Swapping nanobody residues against PqqD

A phenylalanine sits on a helix of the target, close to a pair of aspartates and across from a short strand. This mix of oily and acidic surface is the nanobody's site on coenzyme PQQ synthesis protein D (PqqD) from Calidithermus. Every structure here, and every gain, loss or lack of change, is a computed estimate rather than a measurement.

Target: MMEHTLDLLRQRPTLIEHAVINEDESGAITVLNPVTGKVFVINDVGRRVLELSDGNRSLEQIIVAVCEEFAQADPDLVRRDVQDFVAGCLAAQLLQA

Starting nanobody: DVQLQESGGGSVQAGGSLTLSCTASGLLPGPHEEGWYRQAPGKERELIATITGGIMTYYKDSVQGRFIITRDNTGDNTKSTVTLQMNRLKPEDTAVYYCNTLDLRTGEQTWGQGTRVTVSS

The two are predicted to dock like this:
């Protein structure tokens, strides 16, 4: 199996049940992984990716939506960053596909 | 091949600050994560911070609030620079610090040679 990048883009990631996303008064965004108990800090792009990860969208569709919403950013960099982020979330069991 | 070069280590008094840098070159296409580990004398190497896609960060409890990991992903996507700002350093932070990349598809890790940090009381 050698087309792993295509496999990632076709997956439909879903934020796991009971994950907690908080934003504090300073604007810092955290996410609690209820499986591992780990707390991560994410930016606005990450929050939007997790919100769109409801099982109804492929990762490619999520990337298109995020590129449109954050149009001031370089779309190639957003695509790379979001792929890295989702791959990391899958490895950390914060997302399921 | 991916090559990692750390810099910025040295000696500092307790309460001081240091900035470590890691320049990666030859990065392969595909998803990856960058991180910092450290190894104190006589101890196992431990993960202290990660940054994933420039979007998500993790810190070990003992460094949370004192250490800040950042990534510069401007320009050439075959290179990246990852920085660890270490503030309010304590003698127990004394270790060799290693930067690391993890290929998220394969699980393969690449390590730098390490940079020594010594914190005296």
């Amino acid at each position: 199996m050698m087309e792993h990048t295509l496999d990632l883009l076709r997956q439909r990631p879903t934020l796991i049940e009971h994950a907690v996303i908080n934003e504090d008064e300073s604007g810092a965004i955290t996410v609690l992984n209820p499986v591992t108990g780990k707390v991560f800090v994410i930016n606005d792009v990450g929050r939007r990716v997790l919100e769109l990860s409801d099982g109804n969208r492929s990762l490619e569709q999520i990337i298109v939506a995020v590129c449109e919403e954050f149009a001031q950013a370089d779309p190639d960099l957003v695509r790379r960053d979001v792929q890295d982020f989702v791959a990391g979330c899958l490895a950390a069991q914060l997302l399921q596909a | 091949d991916v090559q990692l070069q750390e810099s910025g280590g040295g000696s500092v008094q307790a309460g001081g600050s240091l900035t470590l840098s890691c320049t990666a070159s030859g990065l392969l296409p595909g998803p990856h994560e960058e991180g910092w580990y450290r190894q104190a004398p006589g101890k196992e190497r431990e993960l202290i911070a990660t940054i994933t896609g420039g979007i998500m960060t993790y810190y070990k409890d003992s460094v949370q609030g004192r250490f800040i990991i950042t990534r510069d992903n401007t320009g050439d996507n075959t290179k990246s620079t990852v920085t660890l700002q270490m503030n309010r350093l304590k003698p127990e932070d004394t270790a060799v610090y290693y930067c690391n990349t993890l290929d998220l598809r394969t699980g393969e890790q690449t390590w730098g040679q390490g940079t020594r940090v010594t914190v005296s009381s």

Numbering runs sequentially along each chain, not by an antibody scheme. Swaps are always in the binder. Each design is made from and compared with the reference, the best design so far, which is initially the starting nanobody.

1. What does p.Thr52Phe/p.Gly53Arg do? In CDR2, Thr52 grazes target Asp84, Phe85 and Gly88, while Gly53 grazes Asp81, Asp84 and Phe85. Result: The pair is predicted to impair binding severely. No reliable binding pose emerges. Two bulky side chains probably crowd the helix, though their effects cannot be separated.

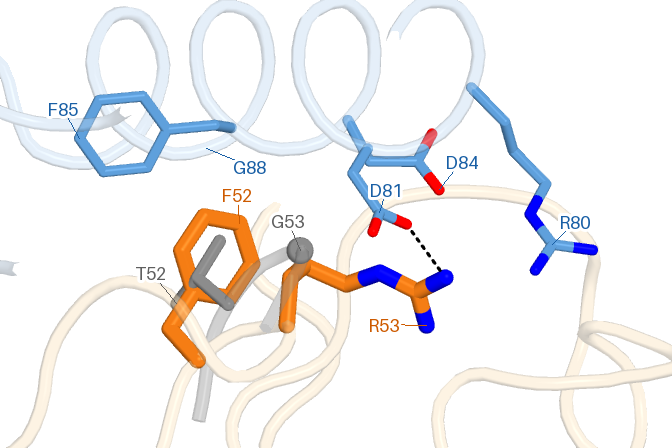
p.Thr52Phe/p.Gly53Arg near target Asp81, Asp84 and Phe85, with old side chains gray, new ones orange and target residues blue. Only one of the repeated predictions is pictured each time, with dashes for its possible hydrogen bonds; only those that persist from model to model count as bonds in the text.

2. How does p.Gly30Ser/p.Arg105Phe fare? Gly30 in CDR1 brushes target Asp84, and Arg105 in CDR3 brushes Thr5. Result: This design is predicted to improve binding and becomes the reference. Ser30 has no lasting contact, while Phe105 rests against target His4 and Leu8. A ring may suit that helix better than arginine, but neither swap is tested alone.

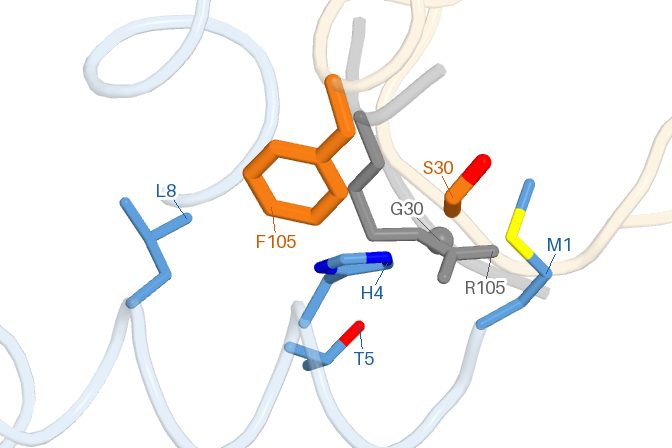
p.Gly30Ser/p.Arg105Phe with target Met1, His4, Thr5 and Leu8.

3. What follows from p.Phe105Asp, which replaces the ring lying on target His4 and Leu8? Result: Predicted binding is essentially unchanged, and the reference stays. Asp105 keeps His4 but loses Leu8, so the ring's extra reach seems dispensable.

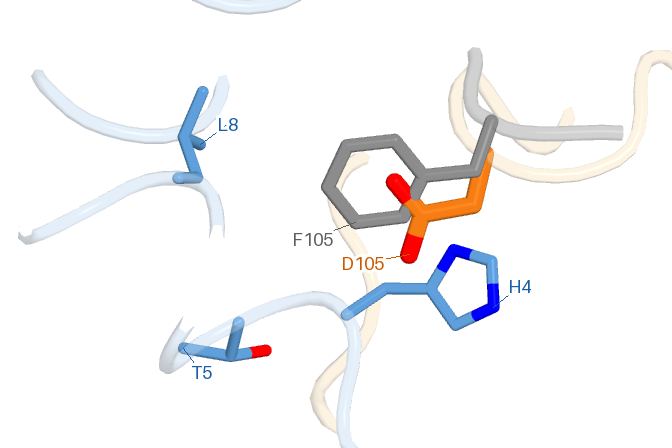
p.Phe105Asp beside target His4, Thr5 and Leu8.

4. And p.Pro29Phe/p.Phe105Ser? Pro29 in CDR1 skims target Thr5, while Phe105 meets His4 and Leu8. Result: The swaps are predicted to leave binding about level, and are not kept. Phe29 only skims target Met2, and Ser105 holds on to His4. The gain in design 2 may therefore owe more to removing arginine or adding Ser30 than to the ring.

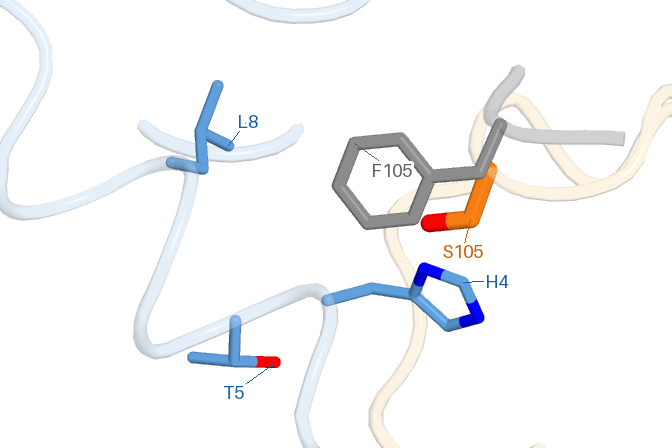
p.Phe105Ser beside target His4, Thr5 and Leu8.

5. What is the effect of p.Met56Tyr? Met56 in CDR2 nestles among target Phe40, Ile42, Phe85 and Cys89. Result: Tyrosine is predicted to impair binding greatly. The model finds no dependable pose. Flexible methionine can presumably follow this hydrophobic hollow between strand and helix, where a rigid ring with a polar tip cannot.

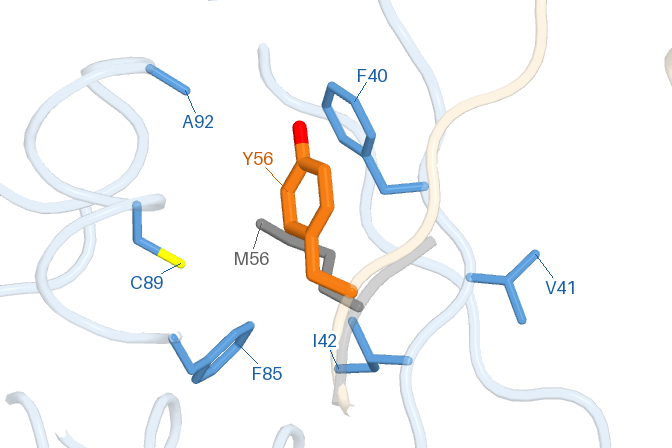
p.Met56Tyr among target Phe40, Ile42, Phe85 and Cys89.

6. What about p.Gly53Asp, at the glycine grazing target Asp81, Asp84 and Phe85? Result: This single swap is predicted to impair binding severely. Again the pose is uncertain. The neighbouring acids could repel aspartate, but the design with arginine here also lost its pose, so lack of room may be the shared cause.

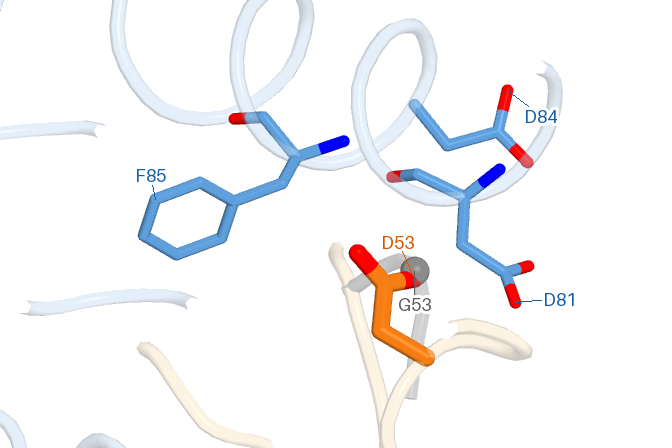
p.Gly53Asp facing target Asp81, Asp84 and Phe85.

7. How does p.Gly54Pro compare? Gly54 in CDR2 makes only glancing contact with target Asn43. Result: Proline is predicted to improve binding, and this design is the new reference. Pro54 leans on target Asp81, and its backbone hydrogen-bonds to Asn43. Binder Ile55 trades target Val82 for Val45, Met56 adds Gly88 and Phe105 adds Thr5, although framework Arg71 loses its salt bridge to Asp84. Proline probably stiffens the loop in a shape that fits.

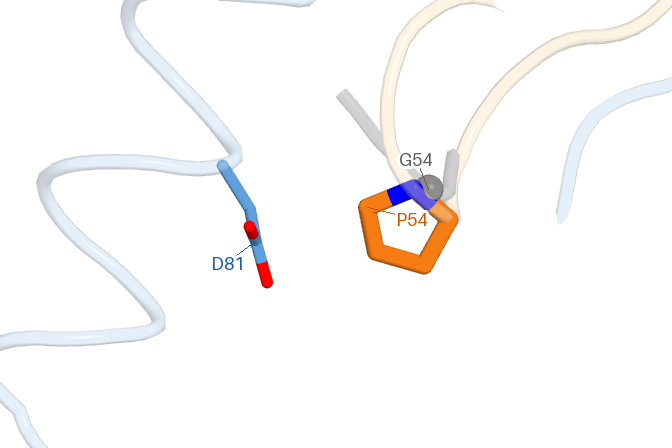
p.Gly54Pro next to target Asp81.

8. What comes of p.Pro29Asp/p.Tyr58Glu? Pro29 now brushes target Met1, and Tyr58 in CDR2 lies against Lys38 and Phe40. Result: Together they are predicted to impair binding sharply. Asp29 makes only faint contacts. Glu58 forms a salt bridge with target Lys38 and still touches Phe40, but a charge pair may be poor compensation for a broad ring.

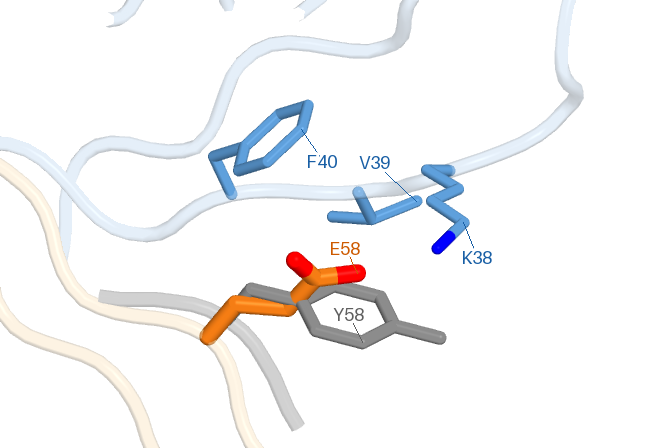
p.Tyr58Glu beside target Lys38, Val39 and Phe40.

9. What does p.Tyr58Glu do alone, at the residue covering target Lys38 and Phe40? Result: It too is predicted to impair binding heavily. Glu58 touches Phe40, this time without the salt bridge. This swap suffices to explain design 8, probably through lost packing on the phenylalanine ring and the lysine's hydrocarbon stem.

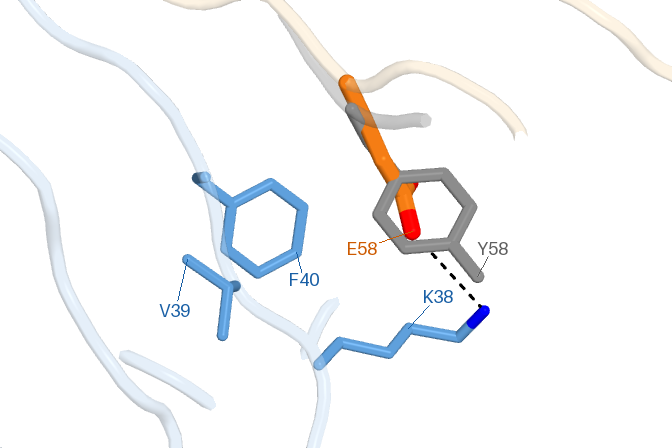
p.Tyr58Glu with target Lys38, Val39 and Phe40.

10. How does p.Leu28Gly/p.Tyr58Glu turn out? Leu28 in CDR1 has no stable target contact, while Tyr58 rests on Lys38 and Phe40. Result: Once more, the design is predicted to impair binding greatly. Gly28 stays clear of the target, and Glu58 retains only Phe40. New contacts from binder Pro31 and His32 to target Gln83 and Asp84, respectively, do not appear to offset the missing tyrosine.

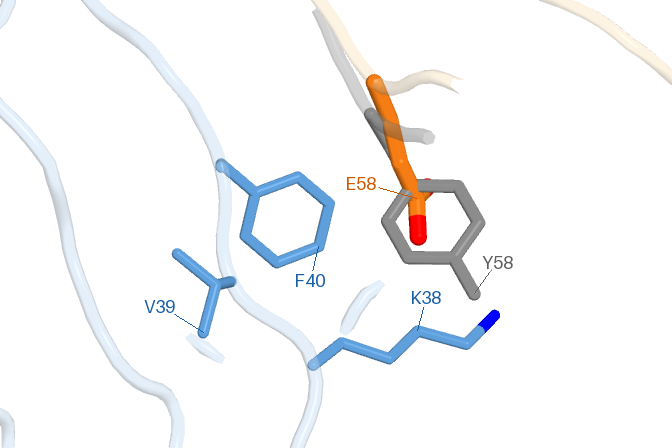
p.Tyr58Glu near target Lys38, Val39 and Phe40.

11. What happens with p.Leu104Pro? Leu104 in CDR3 covers target Ala87 and Gly88. Result: The swap is predicted to impair binding. Pro104 reaches only Ala87, and binder Phe105 loses target Thr5. These small helix residues leave a flat patch that leucine likely spans better than compact proline, which may also bend the loop.

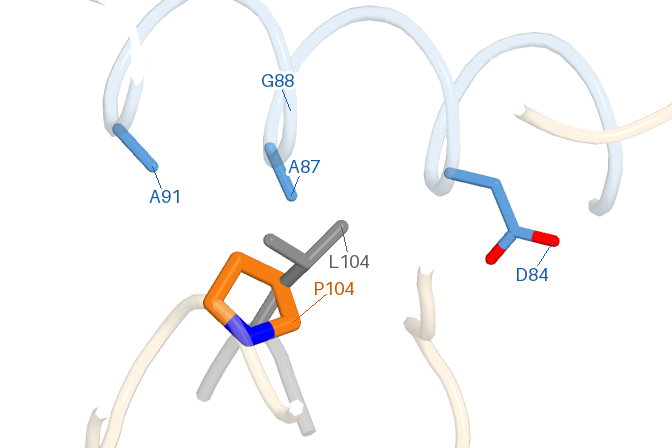
p.Leu104Pro over target Ala87 and Gly88.

12. Where does p.Pro29Tyr/p.Pro54Lys lead? Pro29 skims target Met1, while Pro54 touches Asp81 and hydrogen-bonds to Asn43. Result: This pair is predicted to impair binding. Tyr29 grazes target Met2 and Thr5. Lys54 keeps the backbone bond but forms no salt bridge with Asp81 and no longer packs there. The contacts that binder Ile55, Met56 and Phe105 gained in design 7 vanish, pointing to the lost proline without proving it.

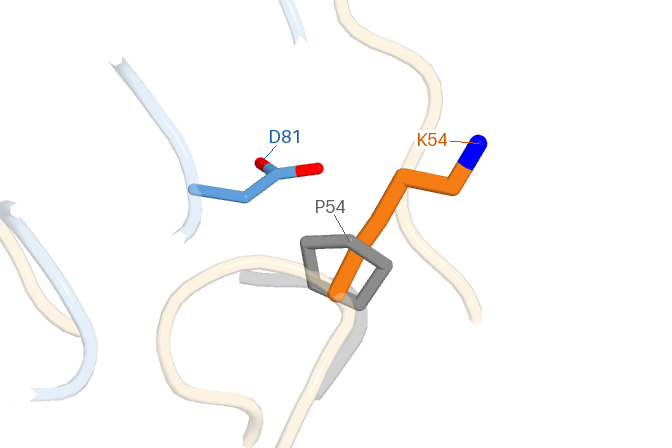
p.Pro54Lys next to target Asp81.

13. How does p.Tyr58Asn fare at the position facing target Lys38 and Phe40? Result: Asparagine is predicted to impair binding by a wide margin. Asn58 hydrogen-bonds to the backbone of target Val39 and touches Phe40, but loses Lys38. Since a neutral replacement also suffers, the missing ring is a likelier explanation than glutamate's charge.

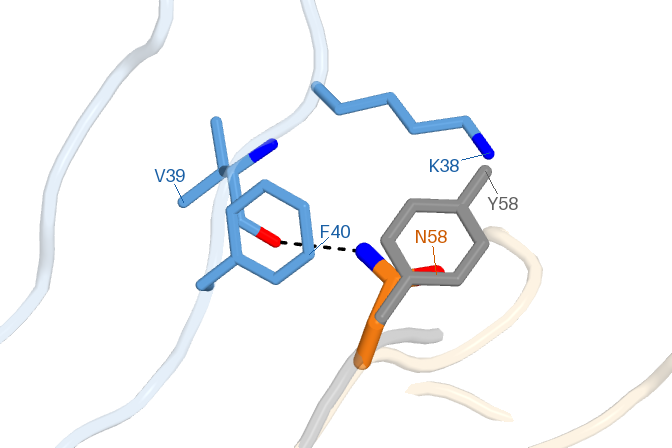
p.Tyr58Asn beside target Lys38, Val39 and Phe40.

14. What of p.Ile55Phe/p.Phe105Ser? Ile55 in CDR2 sits among target Asn43, Val45, Asp81 and Phe85, sharing a backbone-to-backbone hydrogen bond with Asn43. Phe105 now meets Met1, His4, Thr5 and Leu8. Result: The combination is predicted to impair binding severely. Phe55 adds target Gly46 but loses the backbone bond, and Ser105 merely brushes His4. Serine was tolerated in design 4, on an earlier reference, so suspicion falls on the ring at 55 displacing the backbone.

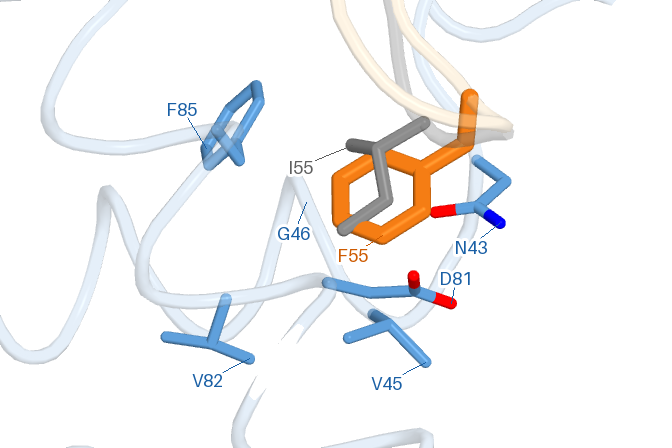
p.Ile55Phe among target Asn43, Val45, Gly46, Asp81 and Phe85.

15. What does p.Thr52Phe/p.Leu104Lys bring? Thr52 lightly touches target Asp84, Phe85 and Gly88, and Leu104 lies on Ala87 and Gly88. Result: These swaps are predicted to impair binding greatly. Phe52 meets target Phe40 instead, while Lys104 leaves its patch and only grazes Asp84. The binder seems to shift, and either added bulk or lost hydrophobic cover could be responsible.

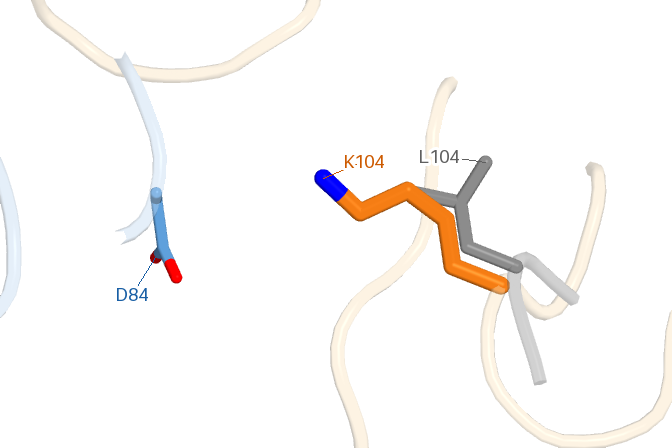
p.Leu104Lys near target Asp84, with the old binder laid onto the new pose.

16. What does p.Pro29Asp do alone, at the proline brushing target Met1? Result: No appreciable change in binding is predicted, so the reference stands. Asp29 forms a salt bridge with target Arg80. At this exposed edge, water may compete well enough to cancel the benefit.

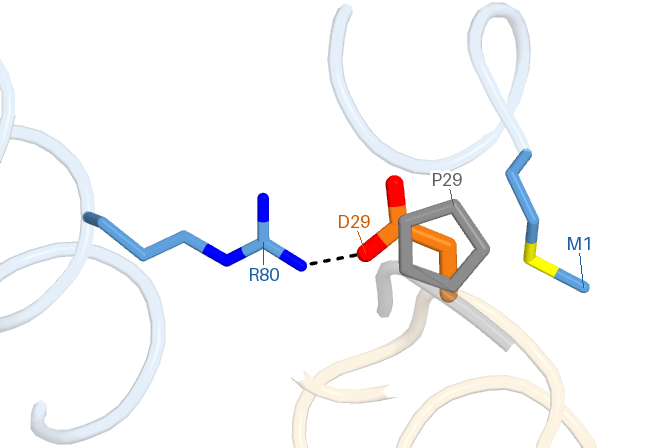
p.Pro29Asp with target Met1 and Arg80.

17. And p.Pro29Lys/p.Thr57Gly? Pro29 skims target Met1, and Thr57 in CDR2 pairs its backbone with that of Val41. Result: The design is predicted to impair binding. Both contacts survive, so they do not explain the loss. Glycine may loosen the paired strand, as β-branched threonine favors an extended backbone, but Lys29 cannot be ruled out.

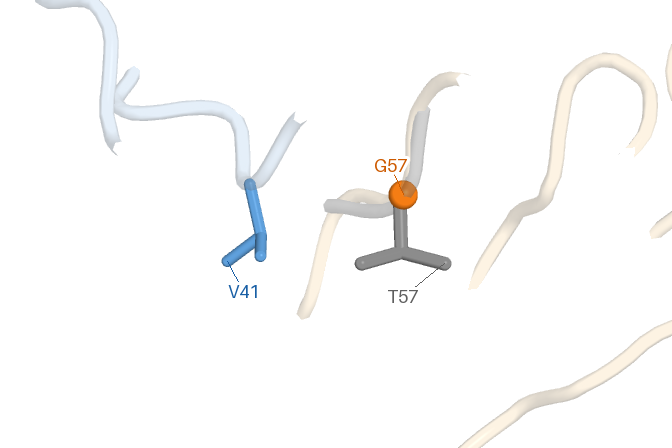
p.Thr57Gly opposite target Val41.

18. What follows from p.Leu28Gly alone, where leucine makes no lasting target contact? Result: Binding is predicted to stay much the same, and the swap is not kept. Gly28 is also out of reach, which likely explains the tolerance. Binder Asn77 gains a hydrogen bond to target Arg80 without evident benefit.

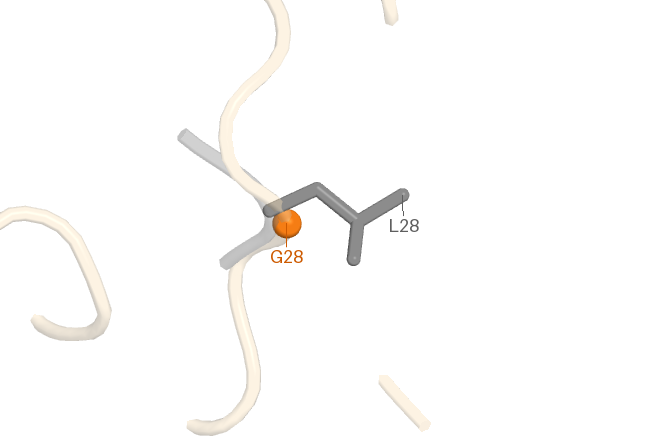
p.Leu28Gly, with no target residue close enough to draw.

19. How does p.Ile55His/p.Phe105Tyr compare? Ile55 contacts target Asn43, Val45, Asp81 and Phe85, and Phe105 contacts Met1, His4, Thr5 and Leu8. Result: The pair is predicted to impair binding sharply. His55 hydrogen-bonds to Asn43 but loses the backbone pairing and Val45, while Tyr105 keeps only Thr5. As in design 14, a ring at 55 may unseat the loop, though neither design isolates it.

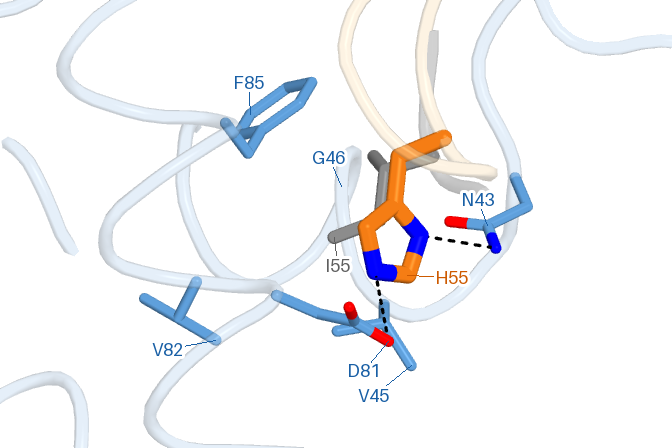
p.Ile55His among target Asn43, Val45, Asp81 and Phe85.

The best overall is design 7, carrying p.Gly30Ser/p.Gly54Pro/p.Arg105Phe. It is predicted to improve binding greatly over the start, with a confidently modelled interface in which Ser30 now touches target Met1.

Final nanobody: DVQLQESGGGSVQAGGSLTLSCTASGLLPSPHEEGWYRQAPGKERELIATITGPIMTYYKDSVQGRFIITRDNTGDNTKSTVTLQMNRLKPEDTAVYYCNTLDLFTGEQTWGQGTRVTVSS

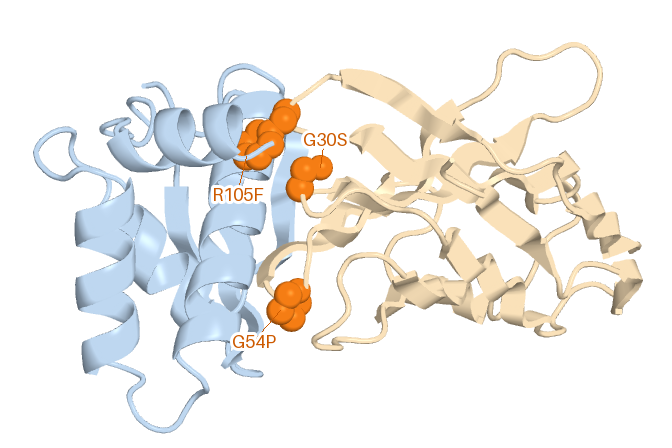
The final complex, target pale blue and binder pale orange, with side chains that differ from the start as orange spheres.

What does this target want? The predictions favor a closely fitted CDR2: proline at 54 against target Asp81, flexible hydrophobic methionine at 56 among Phe40, Ile42, Phe85 and Cys89, and tyrosine's ring at 58 over Lys38 and Phe40. With less direct evidence, they favor isoleucine at 55 and threonine at 57, whose backbones pair with target Asn43 and Val41. In CDR3, leucine at 104 suits the flat patch at target Ala87 and Gly88. Binder positions 28 and 29 look permissive, as does 105 on the earlier reference.

The predictions argue for keeping binder Gly53, and against bulk at 52, rings at 55 or 56, and smaller polar residues at 58. Here a new salt bridge or hydrogen bond is not expected to make up for lost packing.